Designing a minibinder against a stress-response A/B barrel protein

The target is a stress-response A/B barrel domain-containing protein from Pseudomonadota.

Target sequence: MIRQITLIRFKPKVGTDQIQAMTDGFNGLANIIPTVSRFEFGPDLEIREDTWDYALVIDFPGEEALFAYRDHPTHLSFVDRFMPLIDEVARVQYLVE

Starting binder sequence: NYRILIEAYKQLVKVLAPGIPPNAVAGLEAILDMALGHMDRAEDIEARAEGGRVSPEERRTVDSLKREANEIASDVLAFLREQWEASQ

Backbone model:
């Protein structure tokens, strides 16, 4: 499997209602795109001050599933709606069992 | 009219909500609201068109927005159908 980890920092004026809207959108994607085996996400707990704001973990069975997700019309619409809230993204993809 | 269809799908989600996890219900509603957002943009362009006619560029944008809205709604309908079939 391919595991993708995504870390997000939001722009300074992004509020909890906007972050919740993005979380609801991820819940929608998780239910309607069946090609992923792990789809976990959530805001940082704010236990420390030097953390990222939000995390996303997706497991893909292979590259075909990863590209099907990336290019999925509903995912592209999600990106269009929520990318403006995002200041910085860090991403890594690696093999897992 | 795609707007009427999308609103009907939102009502269908509410009807089927007892058989669906609450986070999934909120997620499906969020996805349908994205589709309505595309419809809002398309209709706004049409309403502001000079002389009641969209330009070729505006027409391409309106057509793309409506297609994207329909694709999102179709994804939700496919999920709801699968949930109904799994409950048989």
């Amino acid at each position: 499997m391919i595991r993708q980890i995504t870390l997000i920092r939001f722009k300074p004026k992004v509020g909890t209602d906007q972050i919740q809207a993005m979380t609801d959108g991820f819940n929608g994607l998780a239910n309607i795109i069946p090609t992923v085996s792990r789809f976990e996400f959530g805001p940082d707990l704010e236990i420390r001050e030097d953390t990222w704001d939000y995390a996303l973990v997706i497991d893909f069975p292979g590259e075909e599933a990863l590209f099907a997700y990336r290019d999925h019309p509903t995912h592209l619409s999600f990106v269009d709606r929520f990318m403006p809230l995002i200041d910085e993204v860090a991403r890594v993809q690696y093999l897992v069992e | 009219n795609y707007r009427i269809l999308i609103e009907a799908y939102k009502q269908l989600v509410k009807v089927l909500a007892p058989g669906i996890p609450p986070n999934a219900v909120a997620g499906l509603e969020a996805i349908l609201d994205m589709a309505l957002g595309h419809m809002d943009r398309a209709e706004d362009i049409e309403a502001r068109a000079e002389g009641g006619r969209v330009s070729p560029e505006e027409r391409r944008t309106v057509d793309s927005l409506k297609r994207e809205a329909n694709e999102i709604a179709s994804d939700v309908l496919a999920f709801l159908r699968e949930q109904w079939e799994a409950s048989q």

Every structure and outcome here comes from computer prediction rather than laboratory measurement.

Problem: Do Leu28→Arg and Glu71→Asp together weaken the binder's predicted hold on the target?

Solution: Yes, greatly. In the starting design, Leu28 on helix 2 grazes target Gly28 and Ile32, while Glu71 on helix 3 rests against target Pro73. The variant has no reliable placement, and neither mutation can be blamed alone. The starting design remains the running best.

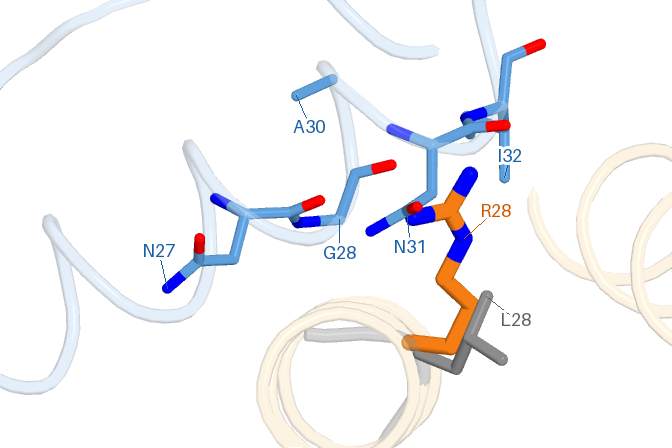
Leu28→Arg overlaid on the earlier pose, with the old side chain gray, the new one orange, and target residues including Gly28 and Ile32 blue. The close-ups each come from a single predicted structure, whose polar contacts are dashed; only those that persist from model to model count as bonds in the text.

Problem: Is predicted binding better after Met34→Tyr, or not?

Solution: It is far worse. Met34, on helix 2, lies against target Ser77, Phe78 and Arg81. With tyrosine, no dependable pose emerges, perhaps because a rigid ring cannot fit where flexible methionine does.

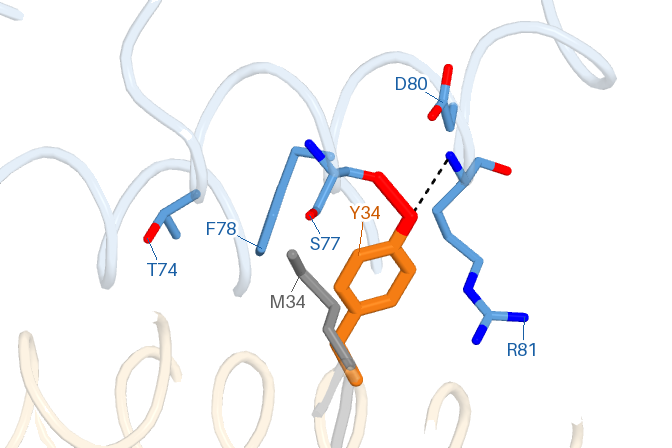
Met34→Tyr beside target Ser77, Phe78 and Arg81.

Problem: Does Ala26→Ser leave predicted binding intact?

Solution: Yes, essentially untouched. Either side chain at this helix 2 position only brushes target Asp24. The mutation is not kept.

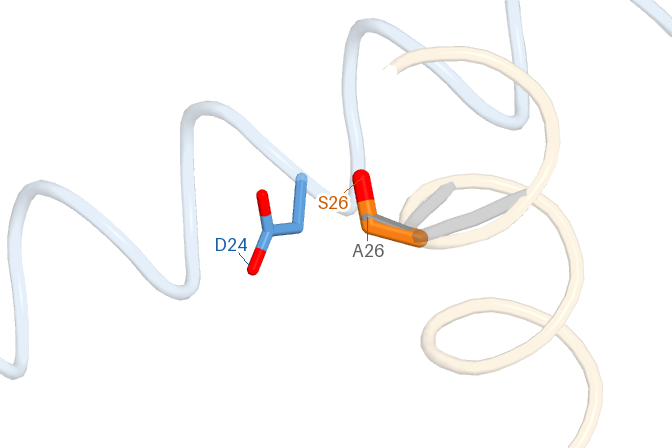
Ala26→Ser beside target Asp24.

Problem: Would Ala24→Gln with Asp75→Leu be expected to make a weaker binder?

Solution: Yes, a much weaker one. Ala24, on helix 2, skims target Asn31. Asp75, on helix 3, sits against target Ile32 and hydrogen-bonds to target Thr74. Leucine cannot make that bond, but the variant's placement is uncertain and either mutation could contribute.

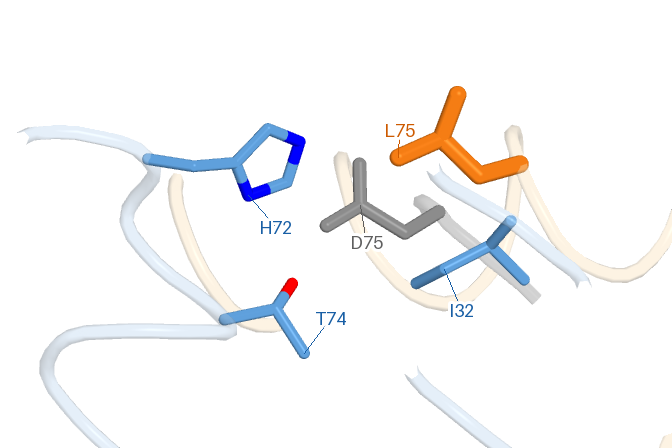
Asp75→Leu near target Ile32, His72 and Thr74.

Problem: Does Met34→Asp improve modelled binding?

Solution: No, it makes it far worse, with no trustworthy pose. Short, charged aspartate is probably a poor substitute for methionine's nonpolar reach toward target Ser77, Phe78 and Arg81.

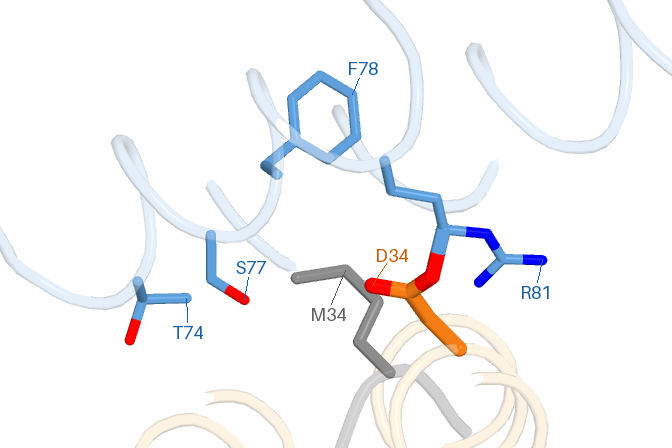
Met34→Asp near target Ser77, Phe78 and Arg81.

Problem: Is predicted binding preserved after Glu71→Asn and Asp75→Ile?

Solution: No, it is impaired. The original residues meet target Pro73, Ile32 and Thr74, whereas the variant cannot be placed reliably. Isoleucine's inability to hydrogen-bond to target Thr74 may matter, though this pair does not isolate it.

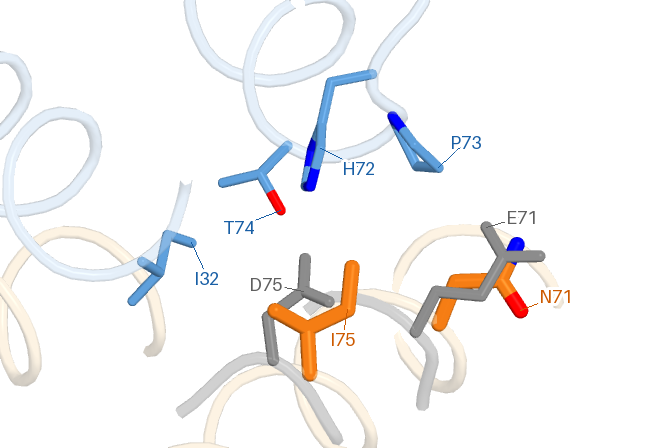
Glu71→Asn and Asp75→Ile with target Ile32, Pro73 and Thr74.

Problem: Is the binder predicted to be weaker with Ile31→Tyr?

Solution: Yes, weaker. Ile31, on helix 2, nestles against target Gly28 and Thr74. Tyrosine leaves the pose uncertain; its large, polar-tipped ring may suit this spot less than a compact aliphatic group.

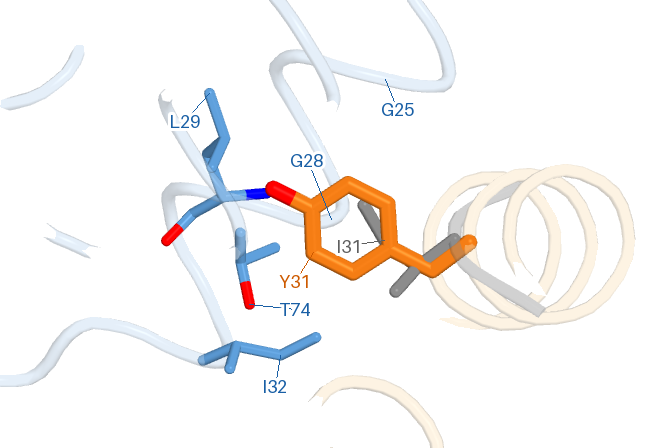
Ile31→Tyr among target Gly28, Ile32 and Thr74.

Problem: Is computed binding better after Ala26→His?

Solution: Not better; about the same. Histidine, like alanine, hardly reaches target Asp24, which suggests a tolerant edge position. Binder His38 gains packing against target Ser77, but the mutation is not kept.

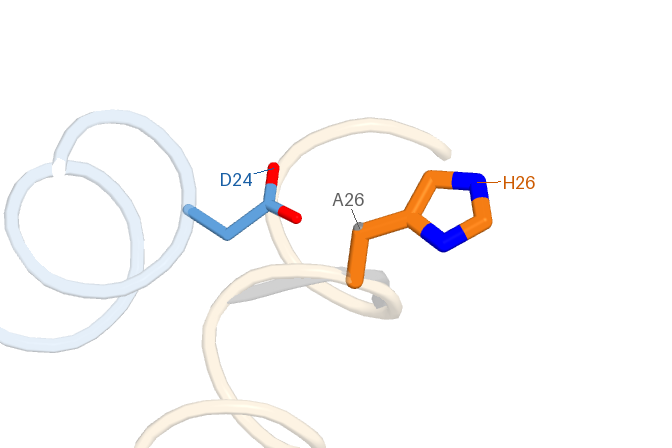
Ala26→His beside target Asp24.

Problem: Does Asp75→Arg leave modelled binding intact?

Solution: No, it impairs it severely, and no reliable pose remains. A long, positive side chain probably cannot reproduce aspartate's fit against target Ile32 and its hydrogen bond to target Thr74.

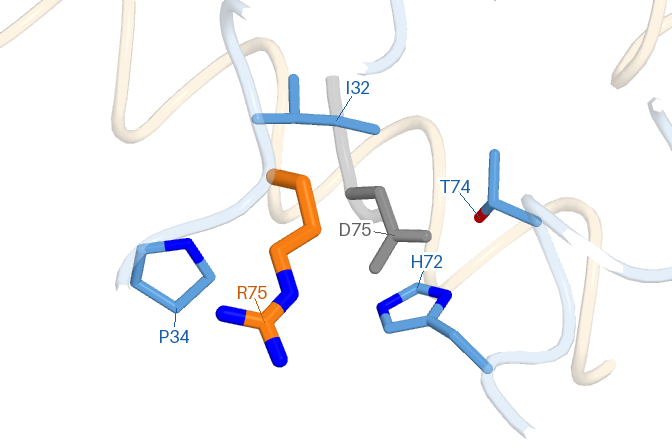
Asp75→Arg near target Ile32, Pro34, His72 and Thr74.

Problem: Does Glu71→Phe weaken predicted binding?

Solution: Not weaker, just about equivalent. Both residues lean on target Pro73, so that contact seems not to need a charge. Binder His38 again adds packing against target Ser77. The starting design is still the running best.

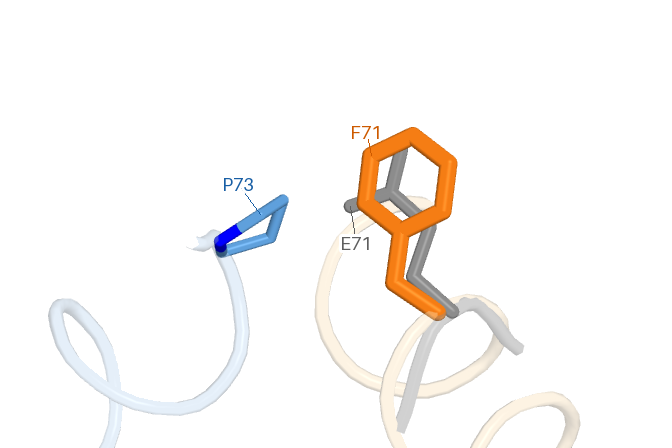
Glu71→Phe beside target Pro73.

Problem: Is predicted binding better after Phe79→Ser and Glu82→Arg, or not?

Solution: Better, yes. On helix 3, Phe79 lies against target Asn31 and Ile32, while Glu82 has no lasting contact. In the variant, Ser79 hydrogen-bonds to the backbone of target Asn31, and Arg82 bonds to the backbones of target Asn31 and Ile32 while resting on target Pro34. Binder Gln83 also gains a hydrogen bond to target Asn31.

Backbone carbonyls near a helix end are often free to accept hydrogen bonds, which may explain why donors suit this patch. Neither mutation earns the credit alone, and both enter the running best.

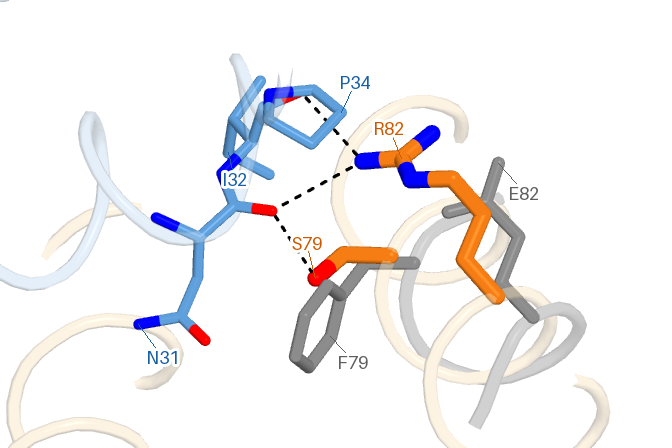
Phe79→Ser and Glu82→Arg with target Asn31, Ile32 and Pro34.

Problem: Does computed binding hold up after Val76→Asp?

Solution: No, it falls sharply, and the pose becomes uncertain. Val76, on helix 3, only grazes target Ile32, so its contacts do not explain so large a loss. A charge here might disturb the binder's own packing.

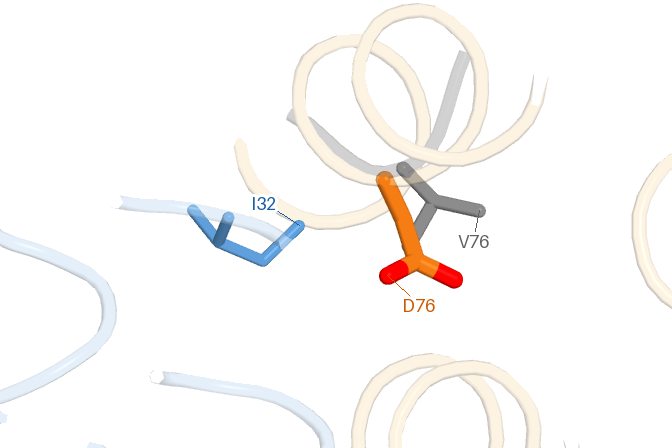
Val76→Asp overlaid on the earlier pose, beside target Ile32.

Problem: Would Ile31→Leu be expected to make a weaker binder?

Solution: Not weaker; stronger, in fact. Leucine keeps the contacts with target Gly28 and Thr74 and also reaches target Ile32. Elsewhere, binder Glu71 picks up packing against target Pro73, while binder Met34 loses target Arg81. Branching farther from the backbone probably lets the same nonpolar bulk fit better. Leu31 joins the running best.

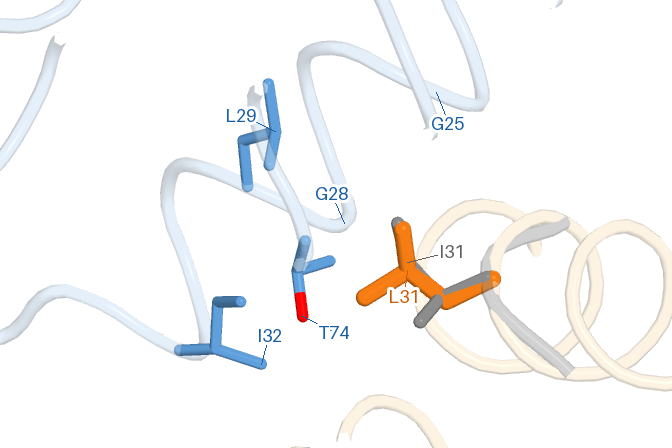
Ile31→Leu among target Gly28, Ile32 and Thr74.

Problem: Is modelled binding better after Arg41→Tyr?

Solution: No, it is worse. In the running best, Arg41 on helix 2 forms a salt bridge with target Asp80. Neutral tyrosine makes no persistent contact, so the lost charge pair is the likely cause.

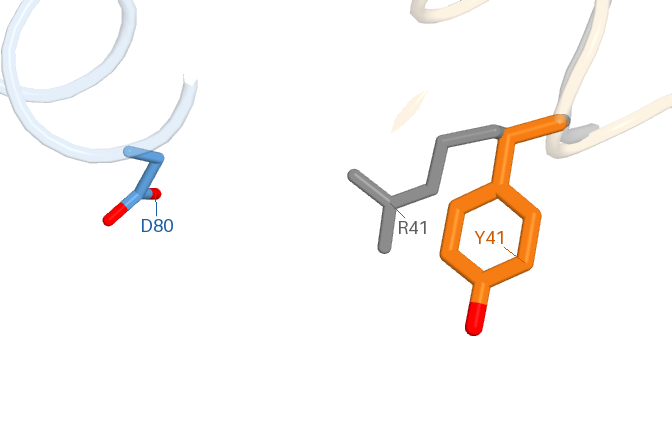
Arg41→Tyr beside target Asp80.

Problem: Does Asp75→Ile alone leave predicted binding intact?

Solution: No, it impairs it greatly. Isoleucine still meets target Ile32, but the hydrogen bond to target Thr74 disappears. Binder Leu31, Glu71 and Arg82 also lose their packing against target Ile32, Pro73 and Pro34, respectively. Aspartate's bond may therefore help seat the surrounding interface.

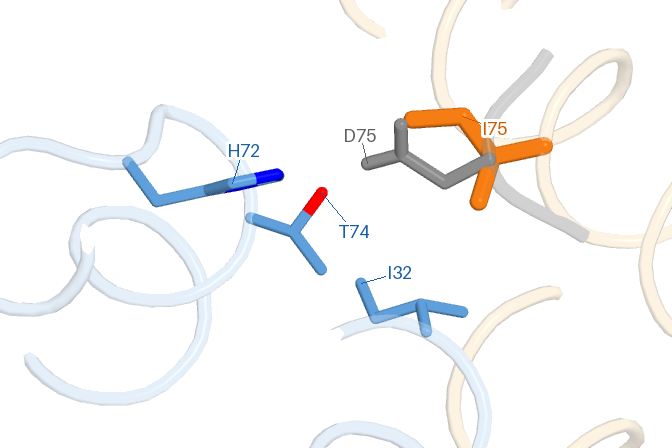
Asp75→Ile near target Ile32, His72 and Thr74.

Problem: Does Leu31→Tyr make predicted binding weaker?

Solution: Yes, far weaker. Tyrosine keeps leucine's partners, adds target Gly25, Leu29 and Phe78, and hydrogen-bonds to the backbone of that glycine. Binder Arg82 also gains a bond to the backbone of target Ile32. However, binder Met34 shifts from target Ser77 and Phe78 to target Arg81 and Phe82, and binder Ile72 loses target Thr74. The ring seems to win its contacts by displacing its neighbors.

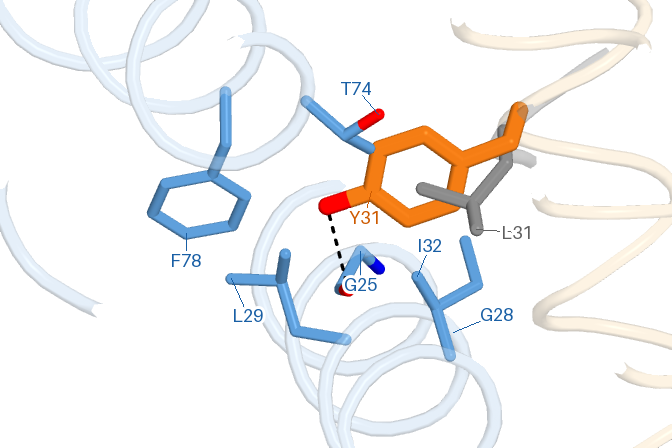
Leu31→Tyr among target Gly25, Gly28, Leu29, Ile32, Thr74 and Phe78.

Problem: Do Gly27→Val and Ser79→Asp improve computed binding?

Solution: No, it is far worse, with no dependable pose. Gly27, on helix 2, lightly touches target Asp24, Asn27 and Gly28, where valine may lack room. Charged aspartate cannot donate serine's hydrogen bond to the backbone of target Asn31. Either mutation, or both, could be responsible.

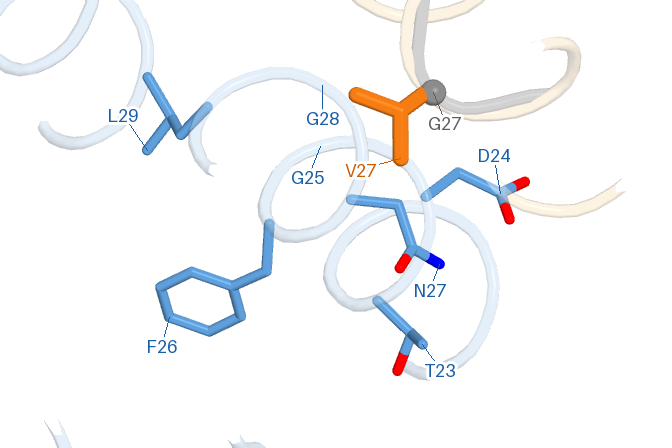
Gly27→Val near target Asp24, Asn27 and Gly28.

Problem: Does Glu68→Ala leave predicted binding intact?

Solution: Yes, and it improves it. Both residues at this helix 3 position only skim target Ser77, though binder His38 gains packing there. That same gain accompanies earlier neutral variants, so the contacts do not fully explain the result. Alanine may favor the helix or remove an unhelpful charge. Ala68 joins the running best.

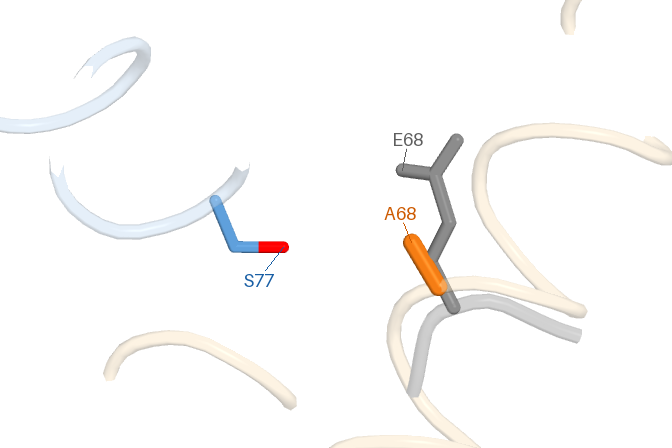
Glu68→Ala beside target Ser77.

The best design overall carries Ile31→Leu, Glu68→Ala, Phe79→Ser and Glu82→Arg. Its interface is confidently modelled, and its predicted binding is far better than that of the starting design.

Final binder sequence: NYRILIEAYKQLVKVLAPGIPPNAVAGLEALLDMALGHMDRAEDIEARAEGGRVSPEERRTVDSLKRAANEIASDVLASLRRQWEASQ

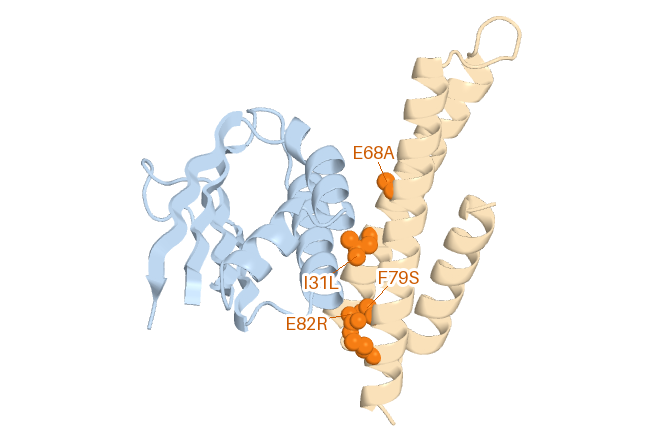
The final complex, with the target pale blue, the binder pale orange, and side chains that differ from the start as orange spheres.

The predictions favor a binder with well-fitted nonpolar side chains on helix 2: leucine at 31 against target Gly28, Ile32 and Thr74, and methionine at 34 against target Ser77, Phe78 and Arg81. Binder Ala30 and Ile72 add packing, and alanine is preferred to glutamate at 68.

Around this center, they favor matched polar partners. Binder Asp75 hydrogen-bonds to target Thr74, binder His38 bonds to target Ser77, and binder Arg41 pairs with target Asp80. Binder Ser79 and Arg82, favored as a pair, bond to the backbone of target Asn31, a residue that binder Gln83 also engages.

Binder positions 26 and 71 tolerate the single mutations tried. The predictions argue against tyrosine at 31, 34 or 41, aspartate at 34 or 76, and replacing Asp75 with a nonpolar or positive side chain.